The starting design is a nanobody that sits across a helix and a neighbouring strand of its target, a YolD-like family protein from Neobacillus.

The target sequence is: MSKPIIDENEAEEFDLRIIYSMEYGHAVTLKIWDEGFTSDITGRVHYVDPITNELRIEVESSKFEKVAFDNVVGVKVVN

The starting sequence is: EVQLVESGGGLVQPGRSLTLSCAASGFDDNILQLTWYRQAPGKQRELVAFIGSLSTNYADSVKGRFTISRDNAKNSIYLQMNSLRPEDTALYYCAALVYDPNSPTRMKNYWGQGTQVTVSS

Backbone model:
Amino acid sequence: MSKPIIDENEAEEFDLRIIYSMEYGHAVTLKIWDEGFTSDITGRVHYVDPITNELRIEVESSKFEKVAFDNVVGVKVVN
Amino acid sequence: EVQLVESGGGLVQPGRSLTLSCAASGFDDNILQLTWYRQAPGKQRELVAFIGSLSTNYADSVKGRFTISRDNAKNSIYLQMNSLRPEDTALYYCAALVYDPNSPTRMKNYWGQGTQVTVSS
Repeated sequence: MSKPIIDENEAEEFDLRIIYSMEYGHAVTLKIWDEGFTSDITGRVHYVDPITNELRIEVESSKFEKVAFDNVVGVKVVN
Repeated sequence: EVQLVESGGGLVQPGRSLTLSCAASGFDDNILQLTWYRQAPGKQRELVAFIGSLSTNYADSVKGRFTISRDNAKNSIYLQMNSLRPEDTALYYCAALVYDPNSPTRMKNYWGQGTQVTVSS
């Protein structure tokens, strides 16, 4: 399966959801493209690493995962 | 027009302290995070500390010795560096991550020119 293409309006909306969630401490569910499949990861985004272009997302207390920002193909804020 | 200016670097003896400052100007309230990085000669640039809305974080090599802080009114961040060691010798950079919807990348990172910290006897 090829990587999903996200139109400009969707990409902007996803970015704004990430920014909002980081500011207010809300969890997000990210849809991640990985090796031809998509999967979900839920947590709070703490940091965007501008050198590696990776998100640092807290999935459990003190447990962080790294997610390549370019592989994010969906964002949903968890209320 | 946008500008990041680091200051406070210098030559110090091991065990001494320095405070670095980074002033951001020309940004339209769109800075998402402010970060200190450093680069020693012949090495890659590495994260030292960041400060965001939710948390601060530090590289393991500086935890307990360095403290990052922010003055939102001045759009400035500071790095208090205590118990300095020779291996802290590096050019220290301030970086600002900005959301820019008009940019093809949508998130853009700006770098200052850096301030040199040298820790030597």

With each chain numbered sequentially, the binder's CDR3 meets the helix around target Asp15 and Ile19. CDR2 lies near target Gly25 and His46, while CDR1's Gln33 and several framework residues cover the stretch from target Tyr47 to Ile51. Mutated residues always belong to the binder, and the partners they touch to the target. All structures here are computed, and the outcomes come from scoring their interfaces, not from measurement.

What happens when we mutate leucine 54 to phenylalanine, where CDR2 rests on Gly25? The modelled interface improves greatly, and this design becomes the incumbent, the one we build on and compare against. The ring keeps Gly25 and adds Met22, Arg44 and His46, probably filling space that leucine leaves open.

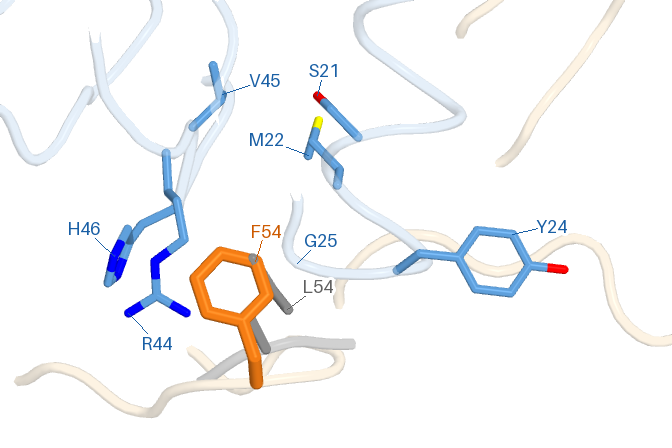
Leucine 54 to phenylalanine near target Met22, Gly25, Arg44 and His46, with the old side chain gray, the new orange and the target blue. Each close-up shows one of several predicted models, with close polar atoms joined by dashes; the description keeps to bonds found in a majority of the models.

How about aspartate 28 to isoleucine, at a CDR1 position with no stable partner? It is far inferior by the score. Isoleucine finds no partner either. Some CDR3 contacts disappear, but nothing local explains why.

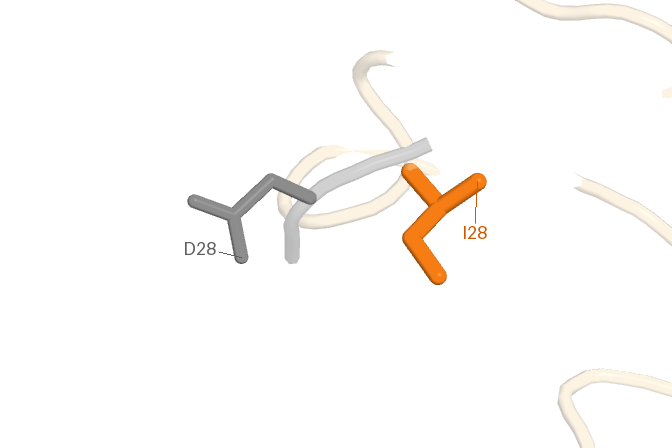
Aspartate 28 to isoleucine, with no target residue close enough to draw.

What if we combine leucine 32 to valine and threonine 35 to valine in CDR1 with tyrosine 99 to methionine in CDR3? Leucine touches Ile19, threonine Tyr47, and tyrosine both Leu16 and Ile19. The set is predicted to be very harmful. Both valines retain their partners, but methionine lets go of Leu16, so thinner coverage of the helix may contribute.

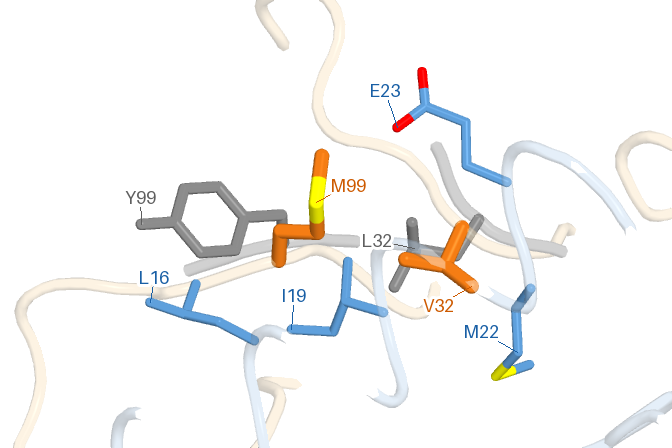
Tyrosine 99 to methionine and leucine 32 to valine, near target Leu16, Ile19 and Met22.

In CDR2, Asn57 only grazes Phe64, whereas CDR3's Arg106 forms salt bridges with Glu8 and Asp15 and lies against Glu12. What follows from asparagine 57 to leucine with arginine 106 to asparagine? The design scores as far inferior. It cannot be placed reliably on the target, perhaps because short, neutral asparagine cannot span those acidic residues.

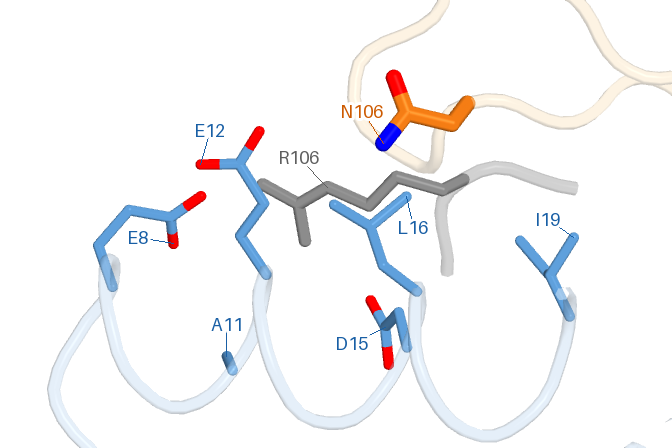
Arginine 106 to asparagine, overlaid on the incumbent's pose near target Glu8, Glu12 and Asp15.

And arginine 106 to phenylalanine alone, facing those same acids? This is predicted to be very harmful. No dependable pose emerges, and a nonpolar ring is presumably a poor partner for carboxylates, offering neither charge nor a hydrogen bond.

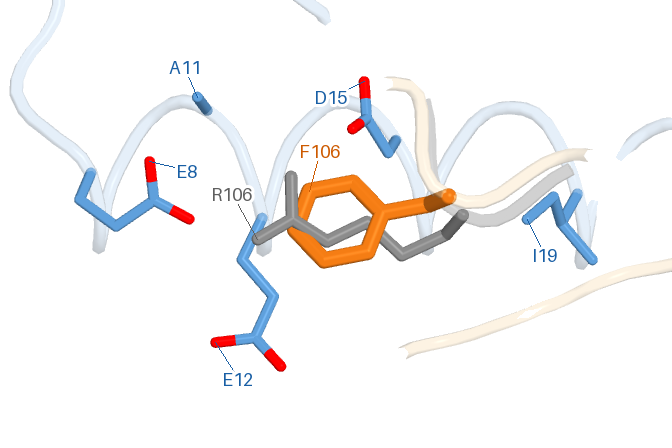
Arginine 106 to phenylalanine, overlaid on the incumbent's pose near target Glu8, Glu12 and Asp15.

The binder's Gln33 leans on Tyr47 and hydrogen-bonds to the backbone of Val48. How does glutamine 33 to phenylalanine fare? The modelled interface deteriorates sharply. The ring touches Met22 and Tyr47, but that packing apparently cannot replace the backbone bond.

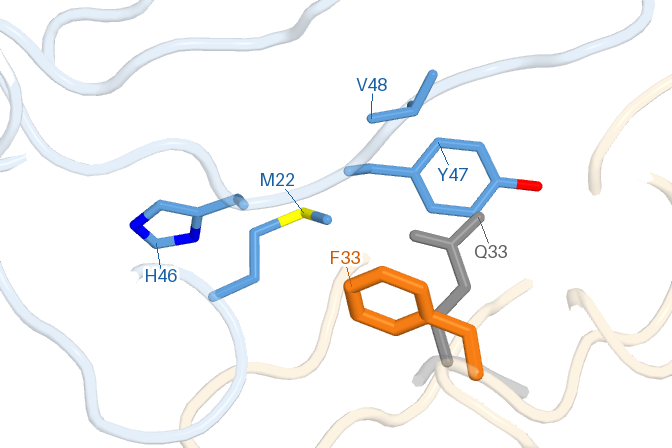
Glutamine 33 to phenylalanine beside target Met22, Tyr47 and Val48.

What would you expect from serine 55 to proline, tyrosine 99 to tryptophan and arginine 106 to glycine? The CDR2 serine hydrogen-bonds to His46, tyrosine covers Leu16 and Ile19, and arginine holds the acidic patch. By the score, the result is far inferior. Its pose is uncertain, though losing both the hydroxyl and the positive charge is a plausible cause.

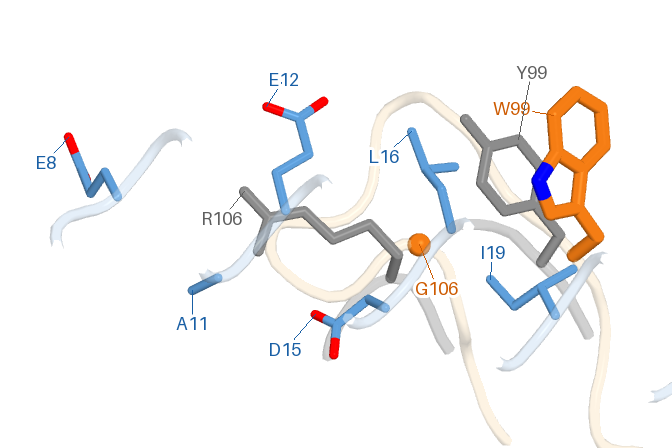
Arginine 106 to glycine and tyrosine 99 to tryptophan, near target Glu8, Asp15, Leu16 and Ile19.

Suppose we take threonine 35 to aspartate, leucine 97 to arginine and tyrosine 99 to glycine. With threonine on Tyr47, the CDR3 leucine on Val48 and tyrosine on the helix, where does that lead? The combination is predicted to be very harmful. There is no trustworthy pose to inspect, but two charges and a missing ring probably suit these largely nonpolar partners poorly.

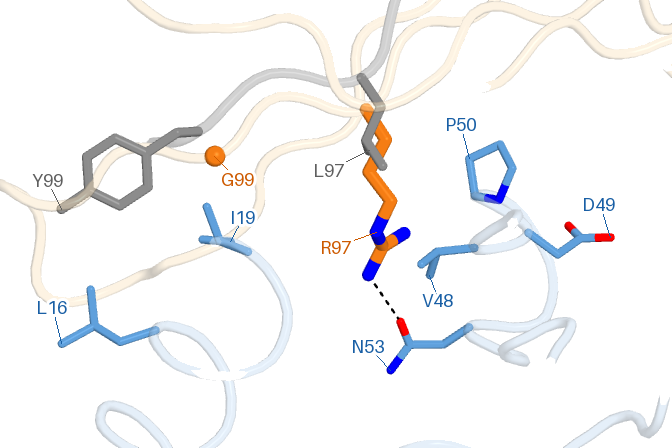
Leucine 97 to arginine and tyrosine 99 to glycine, near target Leu16, Ile19 and Val48.

CDR2's Phe50 lies against His46 and Tyr47. What comes of phenylalanine 50 to leucine, together with arginine 106 to asparagine at the acidic patch? The modelled interface deteriorates. The binder shifts, leucine keeps only Tyr47, and asparagine hydrogen-bonds to Asp15. The lost salt bridges may be part of the cost.

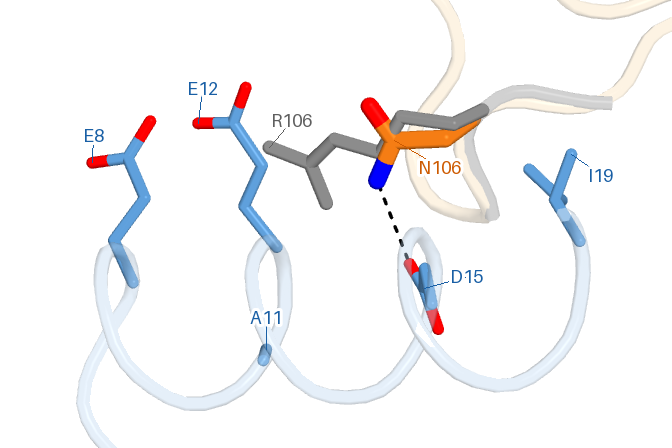
Arginine 106 to asparagine near target Glu8, Glu12 and Asp15.

How do threonine 35 to alanine, serine 55 to threonine and leucine 97 to aspartate do, where the old residues meet Tyr47, His46 and Val48 respectively? The design is far inferior by the score. Alanine keeps its partner, threonine touches His46 without the hydrogen bond, and aspartate loses Val48. A carboxylate at that hydrophobic spot is one likely burden.

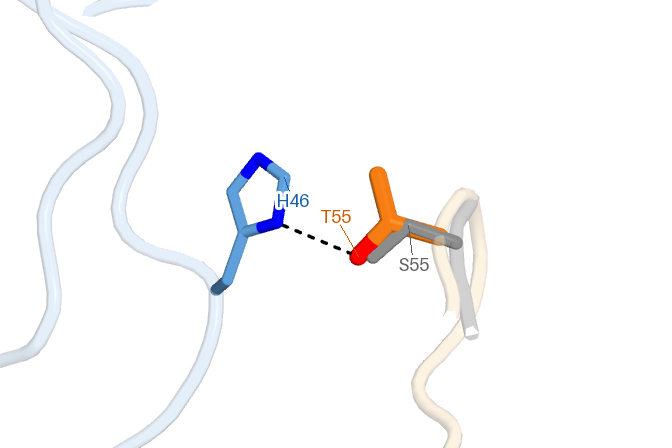
Serine 55 to threonine beside target His46.

Now take phenylalanine 50 to threonine, phenylalanine 54 to tyrosine and arginine 106 to histidine. Both rings touch His46, and arginine bridges Glu8 and Asp15, so which way does it go? This design is superior by the score, and all three mutations pass into the new incumbent. Tyrosine keeps the ring's packing and adds a hydrogen bond to the Val45 backbone, threonine holds Tyr47, and histidine hydrogen-bonds to Asp15. The binder's Asn57 also takes over the bond to His46 from Ser55. These polar contacts may offset the lost salt bridges, though no single mutation can claim the gain.

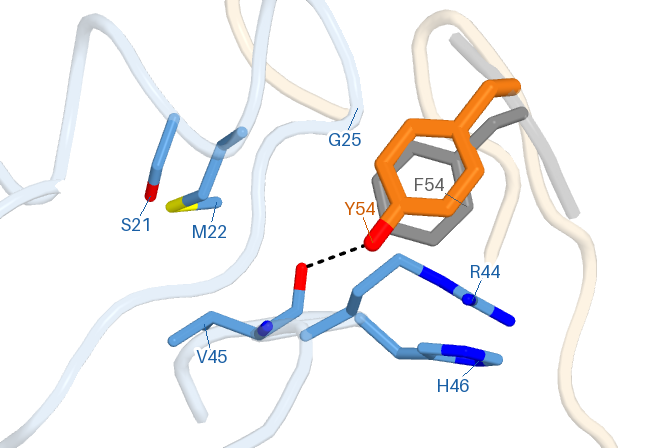
Phenylalanine 54 to tyrosine near target Met22, Arg44, Val45 and His46.

The incumbent's Thr50, Ser55 and Leu97 rest on Tyr47, His46 and Val48. What about threonine 50 to glutamate, serine 55 to aspartate and leucine 97 to phenylalanine? The modelled interface deteriorates badly. Glutamate pairs with Arg56 and aspartate with Arg44, but aspartate also approaches the like-charged Glu58, and binder Gln33 loses its backbone bond. Those costs seem to outweigh the new salt bridges.

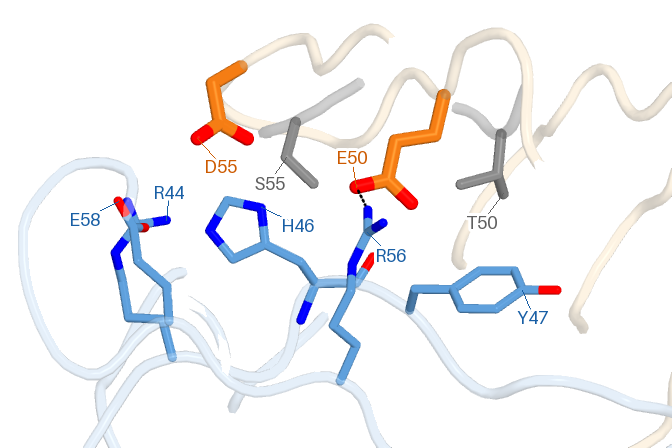
Threonine 50 to glutamate and serine 55 to aspartate, near target Arg44, His46, Arg56 and Glu58.

What does threonine 50 to aspartate do by itself, next to Tyr47? It is predicted to be very harmful. Aspartate gains a salt bridge to Arg56, while binder Asn57 loses its bond to His46. Stripping water from a charge here may cost more than the pairing returns.

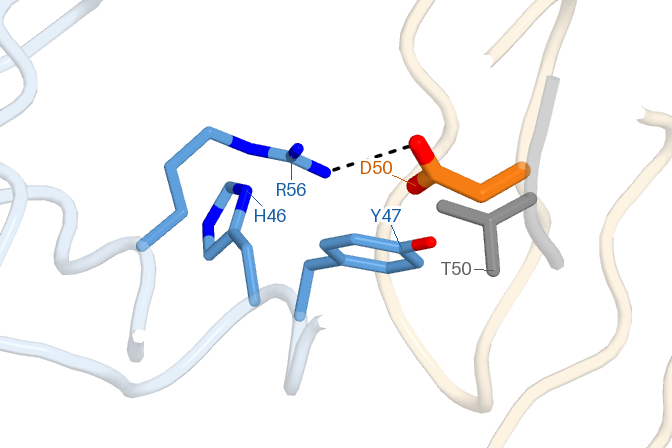
Threonine 50 to aspartate near target His46, Tyr47 and Arg56.

How does glutamine 33 to leucine fare, putting a similarly sized side chain at Tyr47 and the Val48 backbone? It scores as far inferior. The pose is unresolved, but leucine has no amide, which again suggests that the backbone bond matters.

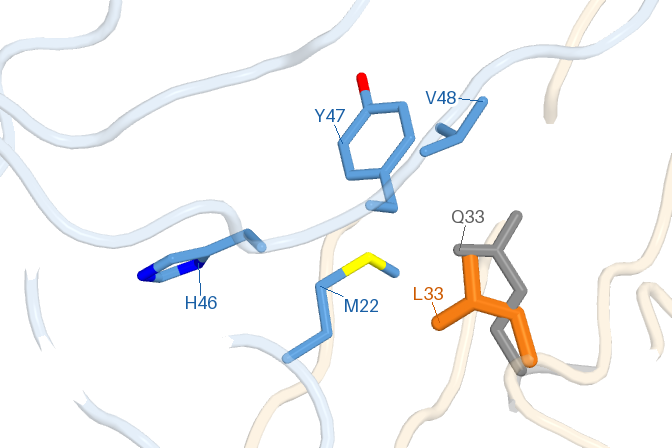
Glutamine 33 to leucine, overlaid on the incumbent's pose near target Tyr47 and Val48.

What of leucine 97 to asparagine and tyrosine 99 to proline, where CDR3 covers Val48, Leu16 and Ile19? The pair is predicted to be harmful. Asparagine only brushes Val48 and proline retains just Ile19, so reduced hydrophobic packing is the likely reason.

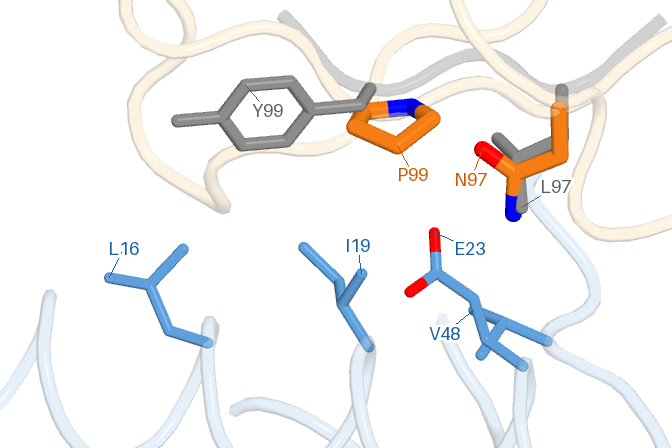
Tyrosine 99 to proline and leucine 97 to asparagine, near target Leu16, Ile19 and Val48.

The binder's Gln33 and Asn57 hydrogen-bond to Val48 and His46. Where do glutamine 33 to leucine and asparagine 57 to serine take us? The modelled interface deteriorates steeply. In a shifted pose, leucine meets Met22 and His46 while serine hardly reaches His46, suggesting that the amides help align the binder on the strand.

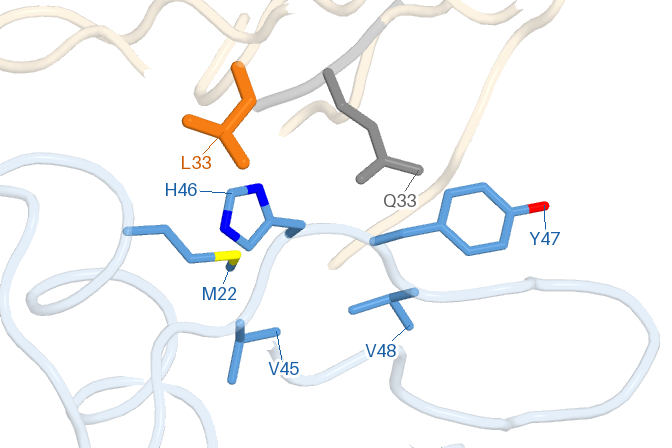
Glutamine 33 to leucine near target Met22, His46, Tyr47 and Val48.

And if we try glutamine 33 to lysine, serine 55 to glutamine and asparagine 57 to tyrosine, all facing target His46 to Val48? The design is far inferior by the score. No clear placement is found; the longer side chains may crowd the strand and disrupt its hydrogen bonds.

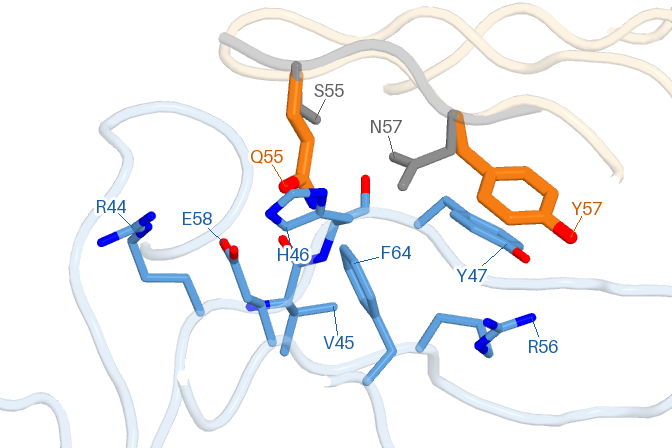
Asparagine 57 to tyrosine and serine 55 to glutamine, overlaid on the incumbent's pose near target Arg44, His46 and Tyr47.

Binder Ser53 touches Glu23, Asn57 holds His46 and Tyr47, and Met107 lies on Ile19 and Phe69. What results from serine 53 to histidine, asparagine 57 to glycine and methionine 107 to glycine? Together they are predicted to be very harmful. Histidine makes only glancing contact and the glycines almost none, which probably loosens both CDR2 and CDR3.

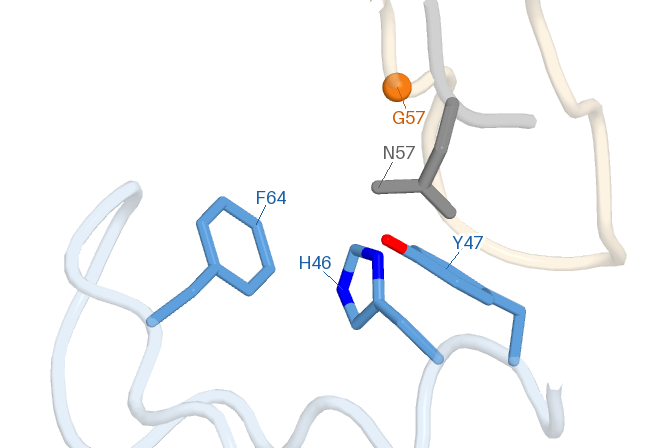
Asparagine 57 to glycine near target His46, Tyr47 and Phe64.

In CDR3, Thr105 skims Asp15 and Phe69, while His106 touches Glu12 and hydrogen-bonds to Asp15. What do threonine 105 to arginine and histidine 106 to arginine bring? The modelled interface improves, and both mutations are kept. Arg105 lies against Phe69 and forms salt bridges with Asp15 and Asp70, while Arg106 regains those with Glu8 and Asp15. Two long, positive side chains appear to match this broad acidic patch, though their shares cannot be separated.

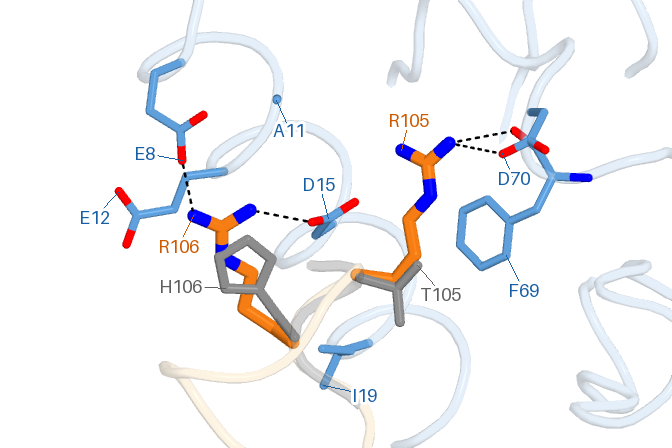
Histidine 106 to arginine and threonine 105 to arginine, near target Glu8, Asp15, Phe69 and Asp70.

This incumbent is the best design overall, far superior to the start by the score and with a confidently predicted interface. It differs from the start by Thr50, Tyr54 and Arg105.

Its sequence is: EVQLVESGGGLVQPGRSLTLSCAASGFDDNILQLTWYRQAPGKQRELVATIGSYSTNYADSVKGRFTISRDNAKNSIYLQMNSLRPEDTALYYCAALVYDPNSPRRMKNYWGQGTQVTVSS

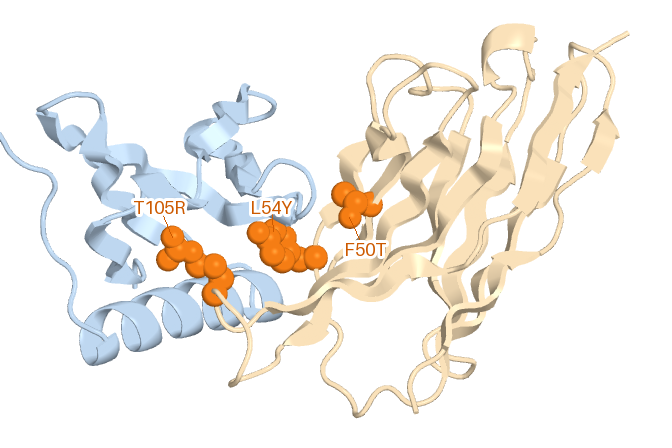
The final complex, with the target pale blue, the binder pale orange and side chains that differ from the start as orange spheres.

So what does this target want from a binder? Along its strand, the predictions favor an aromatic ring at binder position 54, with tyrosine also reaching the backbone, and neutral hydrogen-bonding residues at 33, 55 and 57. They favor hydrophobic bulk at binder positions 97, 99 and 107, over target Val48, Leu16, Ile19 and Phe69, with the framework covering Tyr47 and Ile51. At the acidic patch they favor arginines at 105 and 106, although histidine serves at 106 in one combination.

They disfavor nonpolar replacements for binder Gln33, phenylalanine at 106, acid at 50 even when it makes a salt bridge, and, for unclear reasons, isoleucine at 28. Charges at 97 and glycines in place of contacting residues also look best avoided, though that evidence comes only from combined mutations.